Student: I want to learn what makes a binder better against one target, an acyltransferase from Micrococcales, though the chain shown may be only one domain of it. Target sequence: MEHRAPVFQNEGTIHFGDRAEFSGAEARSFIRAIGGAVIEVGNRSYMNSGVTLTAVERIVIGDDVKLGSFVAISDYGSHELFAGSGIVRAPVVIGNNVWIGRGSFVMPGVTIGDNSVIGAGSVVTKDIPANSVAFGSPARVTKTLPETSAPRR
The starting design is a 92-residue minibinder. Starting sequence: MSKEEKLERLEEMLEKNKKMIKKYPDYLTGEQKDLLYEDAIDFGVNYARLDIPEEEKQKLKEEVAKHRDDVDKAIDIIRKTLREVIEREFSR

This is the structural model for those sequences.
Amino acid sequence: MEHRAPVFQNEGTIHFGDRAEFSGAEARSFIRAIGGAVIEVGNRSYMNSGVTLTAVERIVIGDDVKLGSFVAISDYGSHELFAGSGIVRAPVVIGNNVWIGRGSFVMPGVTIGDNSVIGAGSVVTKDIPANSVAFGSPARVTKTLPETSAPRR
Amino acid sequence: MSKEEKLERLEEMLEKNKKMIKKYPDYLTGEQKDLLYEDAIDFGVNYARLDIPEEEKQKLKEEVAKHRDDVDKAIDIIRKTLREVIEREFSR
């Protein structure tokens, strides 16, 4: 099976941590930093086939993140996509150890907290807390686990 | 990619997926669990660069769905099937 490299449009900064990878098995990924934008992908993160990252300002993806095939993340959008929002540009932050299920969209300005799972085919329009499961269009949080706190310090 | 490297990458990915699924065992619908296992299969196949016929992959997805509420079993079925694919690739 041939794995094709992502298509890059880098007018800013695109940085990948150690062992960060993109699959090209089914479709090429597109990674675009437009107009001085910043895209950071942390260590050991894996993006499956056909992922699209498009930044006009900033997309930050943490360590050990898994993006399913055809996940799309954008820090800008038109008003048609965000009825009543008026937000055109807003950074996206994906925490560590996040799994974003196949075919999901992450909208501008969203922060997804550490250790969270986004179900397949979701449209994430609002922040998702750490240690949470969310899915749907729009995504709804169905469970948030308490943060692990140990009195070891 | 060597046989040993494919086996290591497959196991790494399956263990990561297993941990995340076990973290949230009762908080997804049945359909969403099935989709998450399908996603896990796709990660395993692509991360270990396996060559598996689409019909065989689809059968695996259907078999895993029969065990959606037993994460250990579901992941073991994926592991067994994908390891067999690796063995087959390197015997012929």
How does it sit?

Tutor: Keep in mind that both the structures and the effects here come from computation, with outcomes judged from interface scores and nothing measured at the bench. In the model, binder helices 1 and 2 and the loop between them do most of the work. On helix 1, Met20 and Ile21 lie against target Trp99, and Tyr24 reaches the target's backbone at Asn115, Asn131 and Ser132 while resting on Val117, Val133 and Leu145. Beside it, Lys23 hydrogen-bonds to target Asn131. On helix 2, Phe43 covers target Trp99, Lys66 and Tyr46, while Asp39 and Asp42 engage target Arg102. Arg9 pairs with target Glu21 at one edge, and Leu28, in the loop, touches target Val133 and Phe135.

Student: Start with helix 1, and M20P + K23I. I'd be thankful to know whether this mutant loses or gains affinity relative to the starting design.

Tutor: It is predicted to lose affinity, by a large margin, so the starting design stays the current lead. Met20 spans target Trp99, Asn97, Asn115 and Val117, and Lys23 holds Asn131. With both replaced, the model finds no clear placement. Proline disrupts helices and isoleucine cannot hydrogen-bond through its side chain, so either substitution could plausibly be at fault.

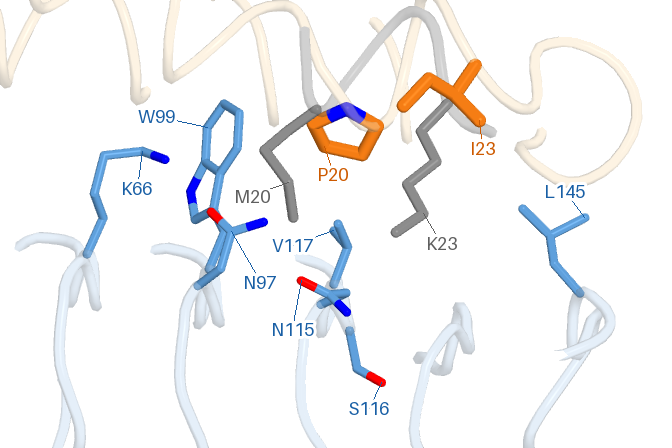
Close-up of M20P + K23I, old side chains gray, new ones orange and target residues blue, including Trp99, Asn115 and Leu145. Dashes in these pictures mark polar contacts in a single prediction; only those that persist from model to model count as bonds in the text.

Student: Now Y24R + L50R, the second in a loop beyond helix 2. Does it weaken or strengthen the binder's grip on the target?

Tutor: It weakens it, and the predicted drop is large. Tyr24 is the residue with hydrogen bonds to target backbone and a ring against Val117 and Val133; Leu50 only grazes target Met1. The mutant has no reliable modelled pose. Probably a charged, flexible arginine suits the greasy part of Tyr24's site poorly, but the pair doesn't separate the two substitutions.

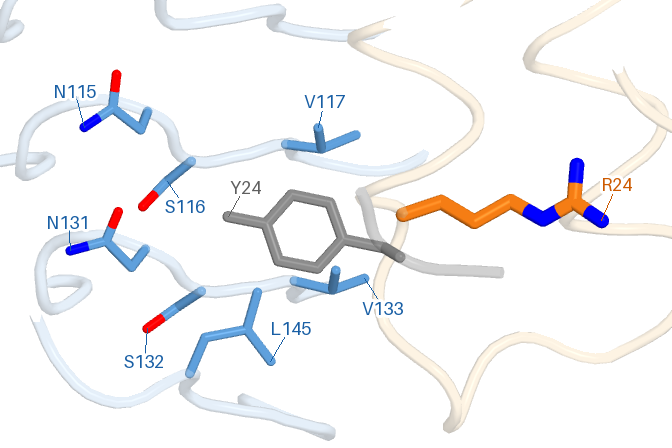
Close-up of Y24R, with target residues Asn115, Val117, Asn131, Ser132 and Val133.

Student: What's M20I + L28M + L36W + D39T likely to do to binding? That spans helix 1, the loop and helix 2.

Tutor: Likely diminish it greatly, according to the prediction. In the current lead, Met20 and Leu36 both touch target Trp99 and Val117, Leu28 sits on Val133 and Phe135, and Asp39 hydrogen-bonds to Trp99 and the backbone of Arg102. None of the replacements can be placed with confidence. One likely factor is that threonine lacks the negative charge that suits Arg102, though four changes at once leave the blame shared.

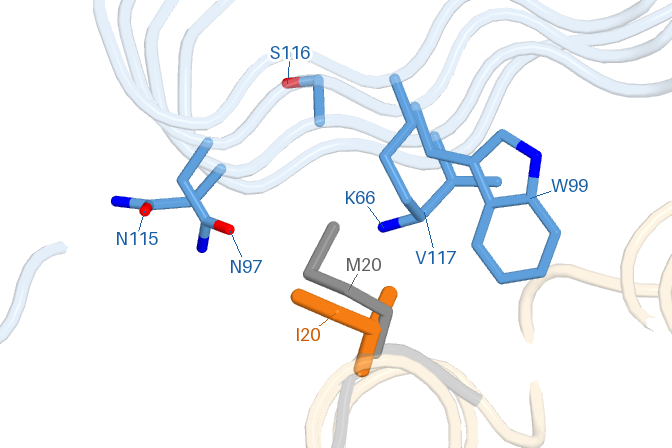
Close-up of M20I, with target residues Lys66, Asn97, Trp99, Asn115 and Val117.

Student: On helix 2, L35F + F43L. Does this mutant lose or gain affinity relative to the current lead?

Tutor: It loses affinity, with a large predicted fall. Leu35 makes a small contact with target Ala120, whereas Phe43 covers a broad patch: Tyr46, Asn48, Lys66, Leu67, Gly68 and Trp99. The model can't settle the mutant on the surface. Leucine is smaller and has no aromatic ring, so it probably covers that patch less well, but phenylalanine at 35 may also contribute.

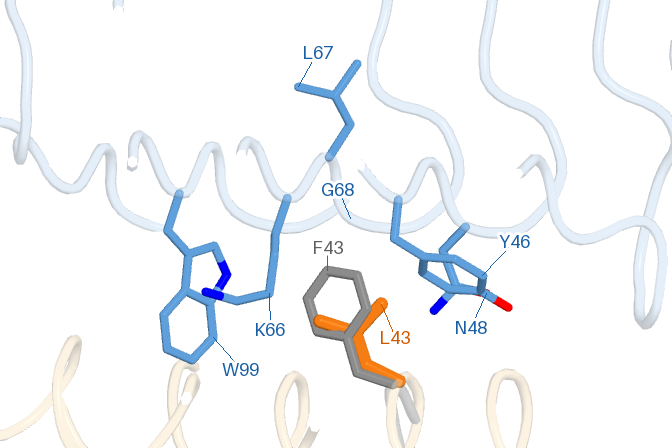
Close-up of F43L, with target residues Tyr46, Asn48, Lys66, Leu67 and Trp99.

Student: Could you tell me whether Y24M + L36G weakens or strengthens the grip? One is on helix 1, the other on helix 2.

Tutor: It weakens it, plainly but less drastically in the predictions, and this time the pose can be read. Met24 keeps only target Val117, and the backbone hydrogen bonds at Asn115, Asn131 and Ser132 are gone. Gly36 has little left to offer Trp99. Nearby, Lys23 also loses Asn131, while Asp39 gains a salt bridge with Arg102 that doesn't make up the difference. Methionine has no hydroxyl to replace tyrosine's, which probably accounts for part of the loss.

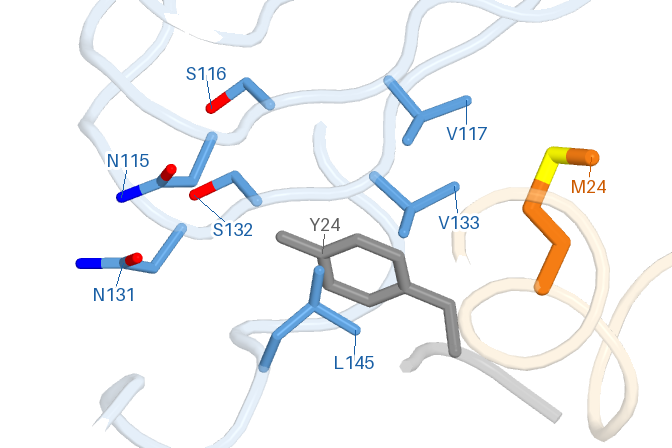
Close-up of Y24M, with target residues Asn115, Val117, Asn131, Ser132 and Val133.

Student: What's K16F + M20D + K23R + Y24L, all on helix 1, likely to do?

Tutor: Likely diminish binding, and by a large predicted amount. Lys16 has only slight contact with the target, but Met20, Lys23 and Tyr24 all sit in the interface, and the mutant yields no trustworthy pose. Aspartate puts a charge where Met20 met Trp99 and Val117, and leucine can't form Tyr24's hydrogen bonds. Those are the likelier reasons, though the group can't be untangled here.

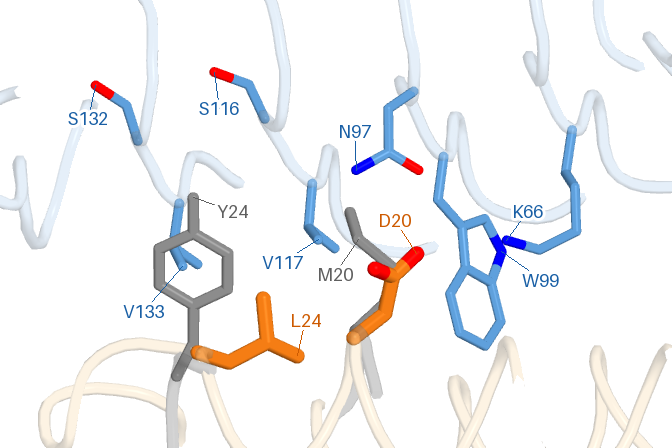
Close-up of Y24L + M20D, with target residues Lys66, Trp99, Val117, Ser132 and Val133.

Student: A single substitution, then: Y47L, near the end of helix 2. Does it lose or gain affinity?

Tutor: It loses affinity, and the predicted loss is large for one change. Tyr47 hydrogen-bonds to target Arg19 and lies against target Tyr46. Leucine has neither a hydroxyl nor a ring, which may be why the modelled pose becomes uncertain.

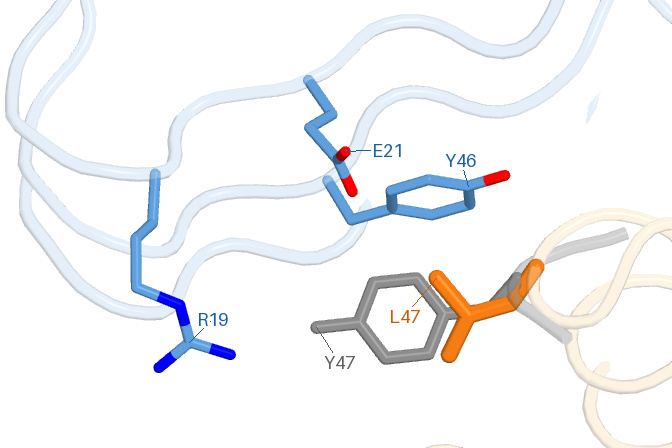
Close-up of Y47L, with target residues Arg19, Glu21 and Tyr46.

Student: Does K23H + Y24W + D42N + R49Y weaken or strengthen the binder's hold? The first two are on helix 1, Asp42 is on helix 2 and Arg49 is in the loop after it.

Tutor: It weakens it, with another large predicted drop. The current lead uses Lys23 on Asn131, Tyr24 on the backbone nearby, Asp42 in a salt bridge with Arg102, and Arg49 against His3. The mutant's arrangement can't be modelled with confidence. Asparagine has no charge to pair with Arg102, and tryptophan is bulkier than tyrosine and lacks its hydroxyl. Either could matter, and the combination can't say which does.

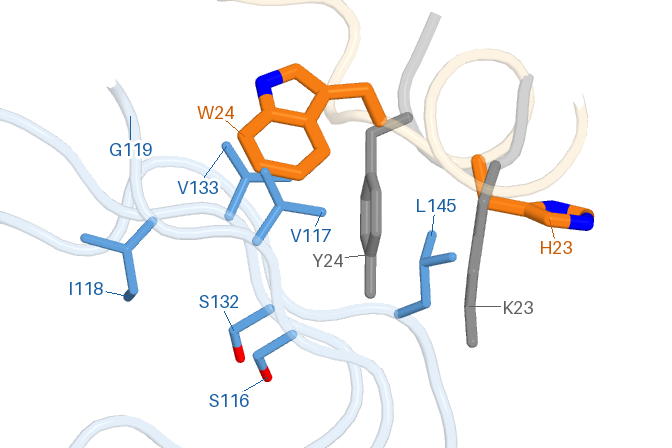
Close-up of Y24W + K23H, with target residues Val117, Ser132, Val133 and Leu145.

Student: What's Y24K alone likely to do to binding?

Tutor: Likely diminish it, again by a large predicted margin, and here nothing else has changed. Tyr24's contacts with the Asn115, Asn131 and Ser132 backbone and with Val117, Val133 and Leu145 have no dependable replacement in the model. Lysine can hydrogen-bond, but it has no ring and carries a charge, probably a poor match for the valines.

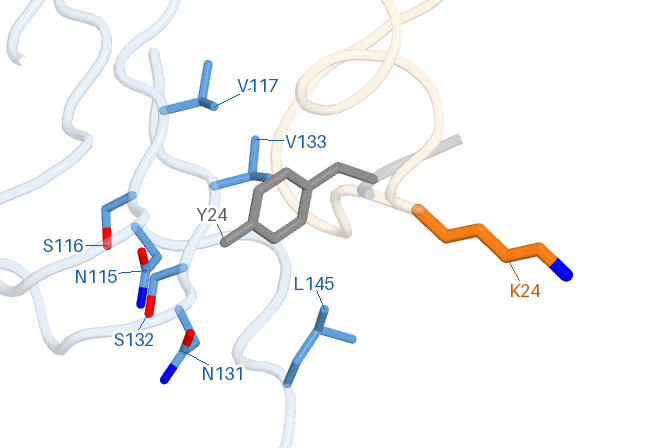
Close-up of Y24K, with target residues Asn115, Val117, Asn131, Ser132 and Val133.

Student: And next door, K23R by itself? Does it lose or gain affinity?

Tutor: It gains affinity, a plain predicted improvement, so Arg23 is carried forward in the new current lead. Like lysine, it hydrogen-bonds to target Asn131 and touches Leu145, and it adds contact with Asn115. Arginine keeps the positive charge and has a larger polar end, which probably helps it meet both asparagines.

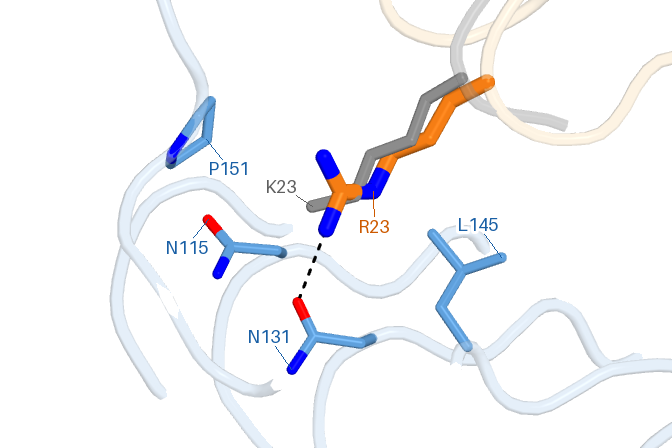
Close-up of K23R, with target residues Asn115, Asn131, Leu145 and Pro151.

Student: On that lead, N17S + L35E, one on each of the two main helices. Does it weaken or strengthen the grip?

Tutor: It strengthens it, plainly, in the predictions, and both substitutions are kept. Asn17 only touched target Trp99; Ser17 still does and also hydrogen-bonds to Lys66. Glu35 stays against Ala120, as Leu35 did, and Met20 gains contact with Asn97. Serine's small polar side chain seems to fit between Trp99 and Lys66, but the share due to each substitution is unknown.

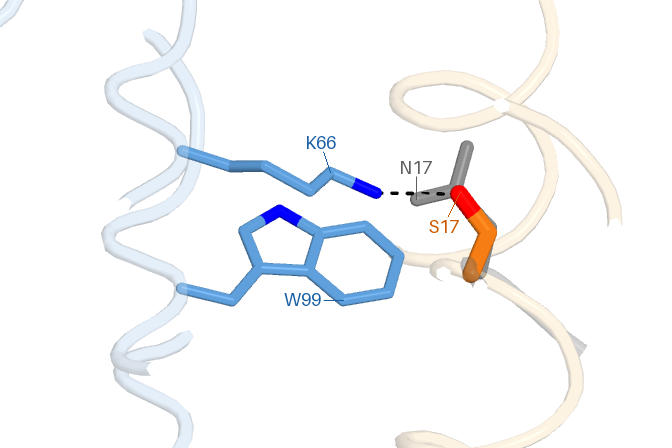
Close-up of N17S, with target residues Lys66 and Trp99.

Student: What's E11D + E12G + L28M + D34N likely to do? Only position 28 is in the loop.

Tutor: Likely enhance binding, with a plain predicted gain, so all four enter the current lead. Positions 11 and 34 have no steady target contact before or after. Gly12 gives up Glu12's salt bridge with target Arg19, evidently a bearable loss in this company. Met28 reaches Val133 as well as Phe135, where Leu28 was touching only Phe135, and Tyr27 regains a backbone hydrogen bond to Thr142. Methionine's longer, flexible side chain may explain the extra reach, but the gain belongs to the group.

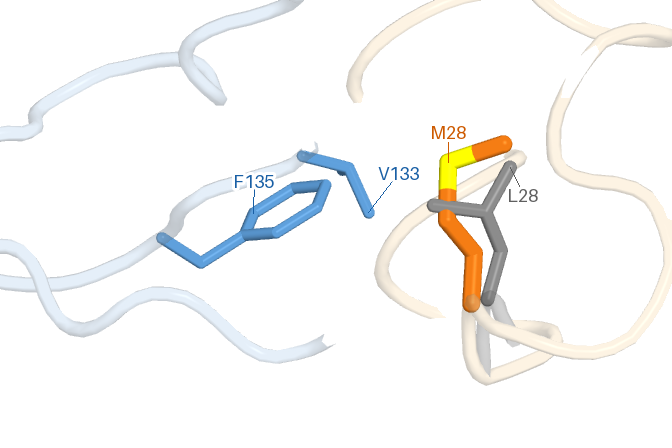
Close-up of L28M, with target residues Val133 and Phe135.

Student: Back to helix 1 with M13D + S17W + Y24N, plus E35T on helix 2. Does that mutant lose or gain affinity?

Tutor: It loses affinity, and the predicted loss is large, so the current lead stands. Met13 rests on target Tyr46 and Lys66, Ser17 bonds to Lys66, and Tyr24 holds its usual backbone and valine contacts; Glu35 has only passing contact. The model offers no firm pose for the mutant. Asparagine is polar but too small to replace tyrosine's ring, a likely contributor among four changes.

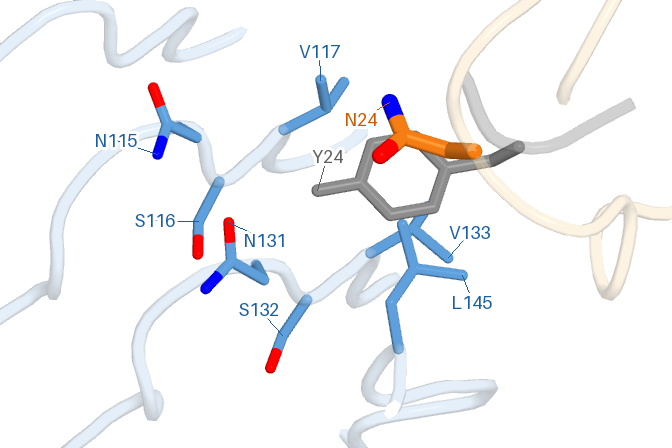
Close-up of Y24N, with target residues Asn115, Val117, Asn131, Ser132 and Val133.

Student: Does S17R alone weaken or strengthen the grip?

Tutor: It weakens it, by a large predicted amount. Ser17 hydrogen-bonds to target Lys66 and touches Trp99, and no convincing pose replaces that. Arginine is much larger and brings a positive charge towards a positive lysine, so crowding, repulsion or both probably hurt.

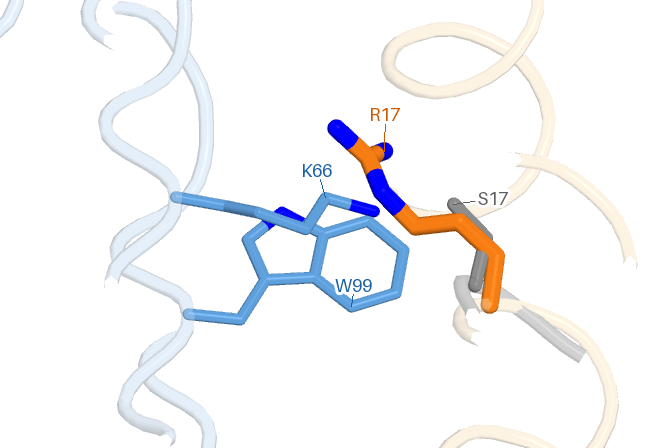
Close-up of S17R, with target residues Lys66 and Trp99.

Student: And G12E + P25A? Position 12 is on helix 1 and 25 in the loop after it.

Tutor: Likely to enhance binding, a plain predicted gain, so both are carried forward. The contacts don't clearly explain it. Neither position steadily touches the target before or after, and although Glu12 returns, its old salt bridge with Arg19 does not. Elsewhere the changes are mixed: Met20 gains Asn115 but loses Val98, while Tyr27 gains Leu145 but loses its backbone bond to Thr142.

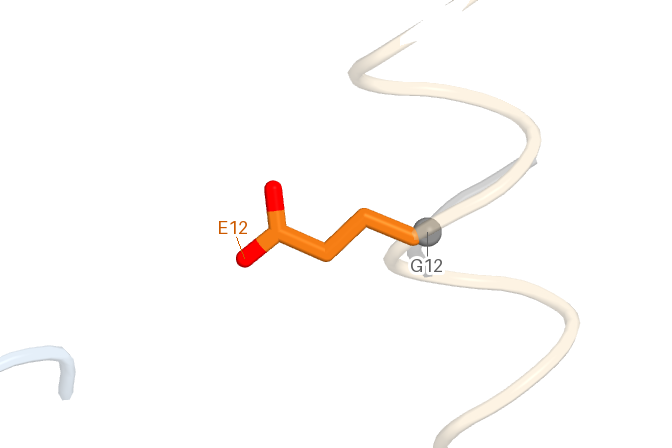
Close-up of G12E, with no target residue close enough to be drawn.

Student: So which design is the overall best?

Tutor: This last lead, with K23R, N17S, L35E, E11D, L28M, D34N and P25A relative to the start. It is predicted to be far better than the starting design, with a confident modelled interface, though real binding is unknown. Final sequence: MSKEEKLERLDEMLEKSKKMIKRYADYMTGEQKNELYEDAIDFGVNYARLDIPEEEKQKLKEEVAKHRDDVDKAIDIIRKTLREVIEREFSR

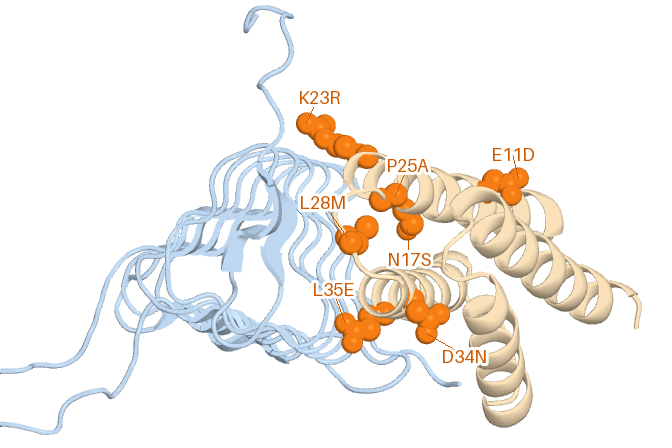
The whole final complex, target pale blue and binder pale orange, with the side chains that differ from the start as orange spheres.

Student: What does this target want from a binder, then?

Tutor: The predictions favor a tyrosine at binder position 24 above all. Lysine alone is much worse there, and every mutant carrying arginine, methionine, leucine, tryptophan or asparagine also falls, though always alongside other changes. The site seems to want a ring and a hydroxyl together, to meet both the valines and the polar backbone.

At position 23, favor a long, positively charged side chain for target Asn131, with arginine ahead of lysine. At 17, keep it small and polar beside Lys66 and Trp99, and avoid arginine. Keep Tyr47, since leucine alone costs a great deal.

The remaining advice is less certain, because those substitutions came in groups. Met20, Leu36 and Phe43 look worth keeping as the cover over target Trp99, and Asp39 and Asp42 as negative partners for Arg102. Methionine at 28 suits Val133 and Phe135 in the best design, yet it also appears in a failed group. Position 35 accepts glutamate despite its weak contact. Finally, changes away from the interface can accompany a predicted gain that contacts don't explain, so test them singly before drawing a rule.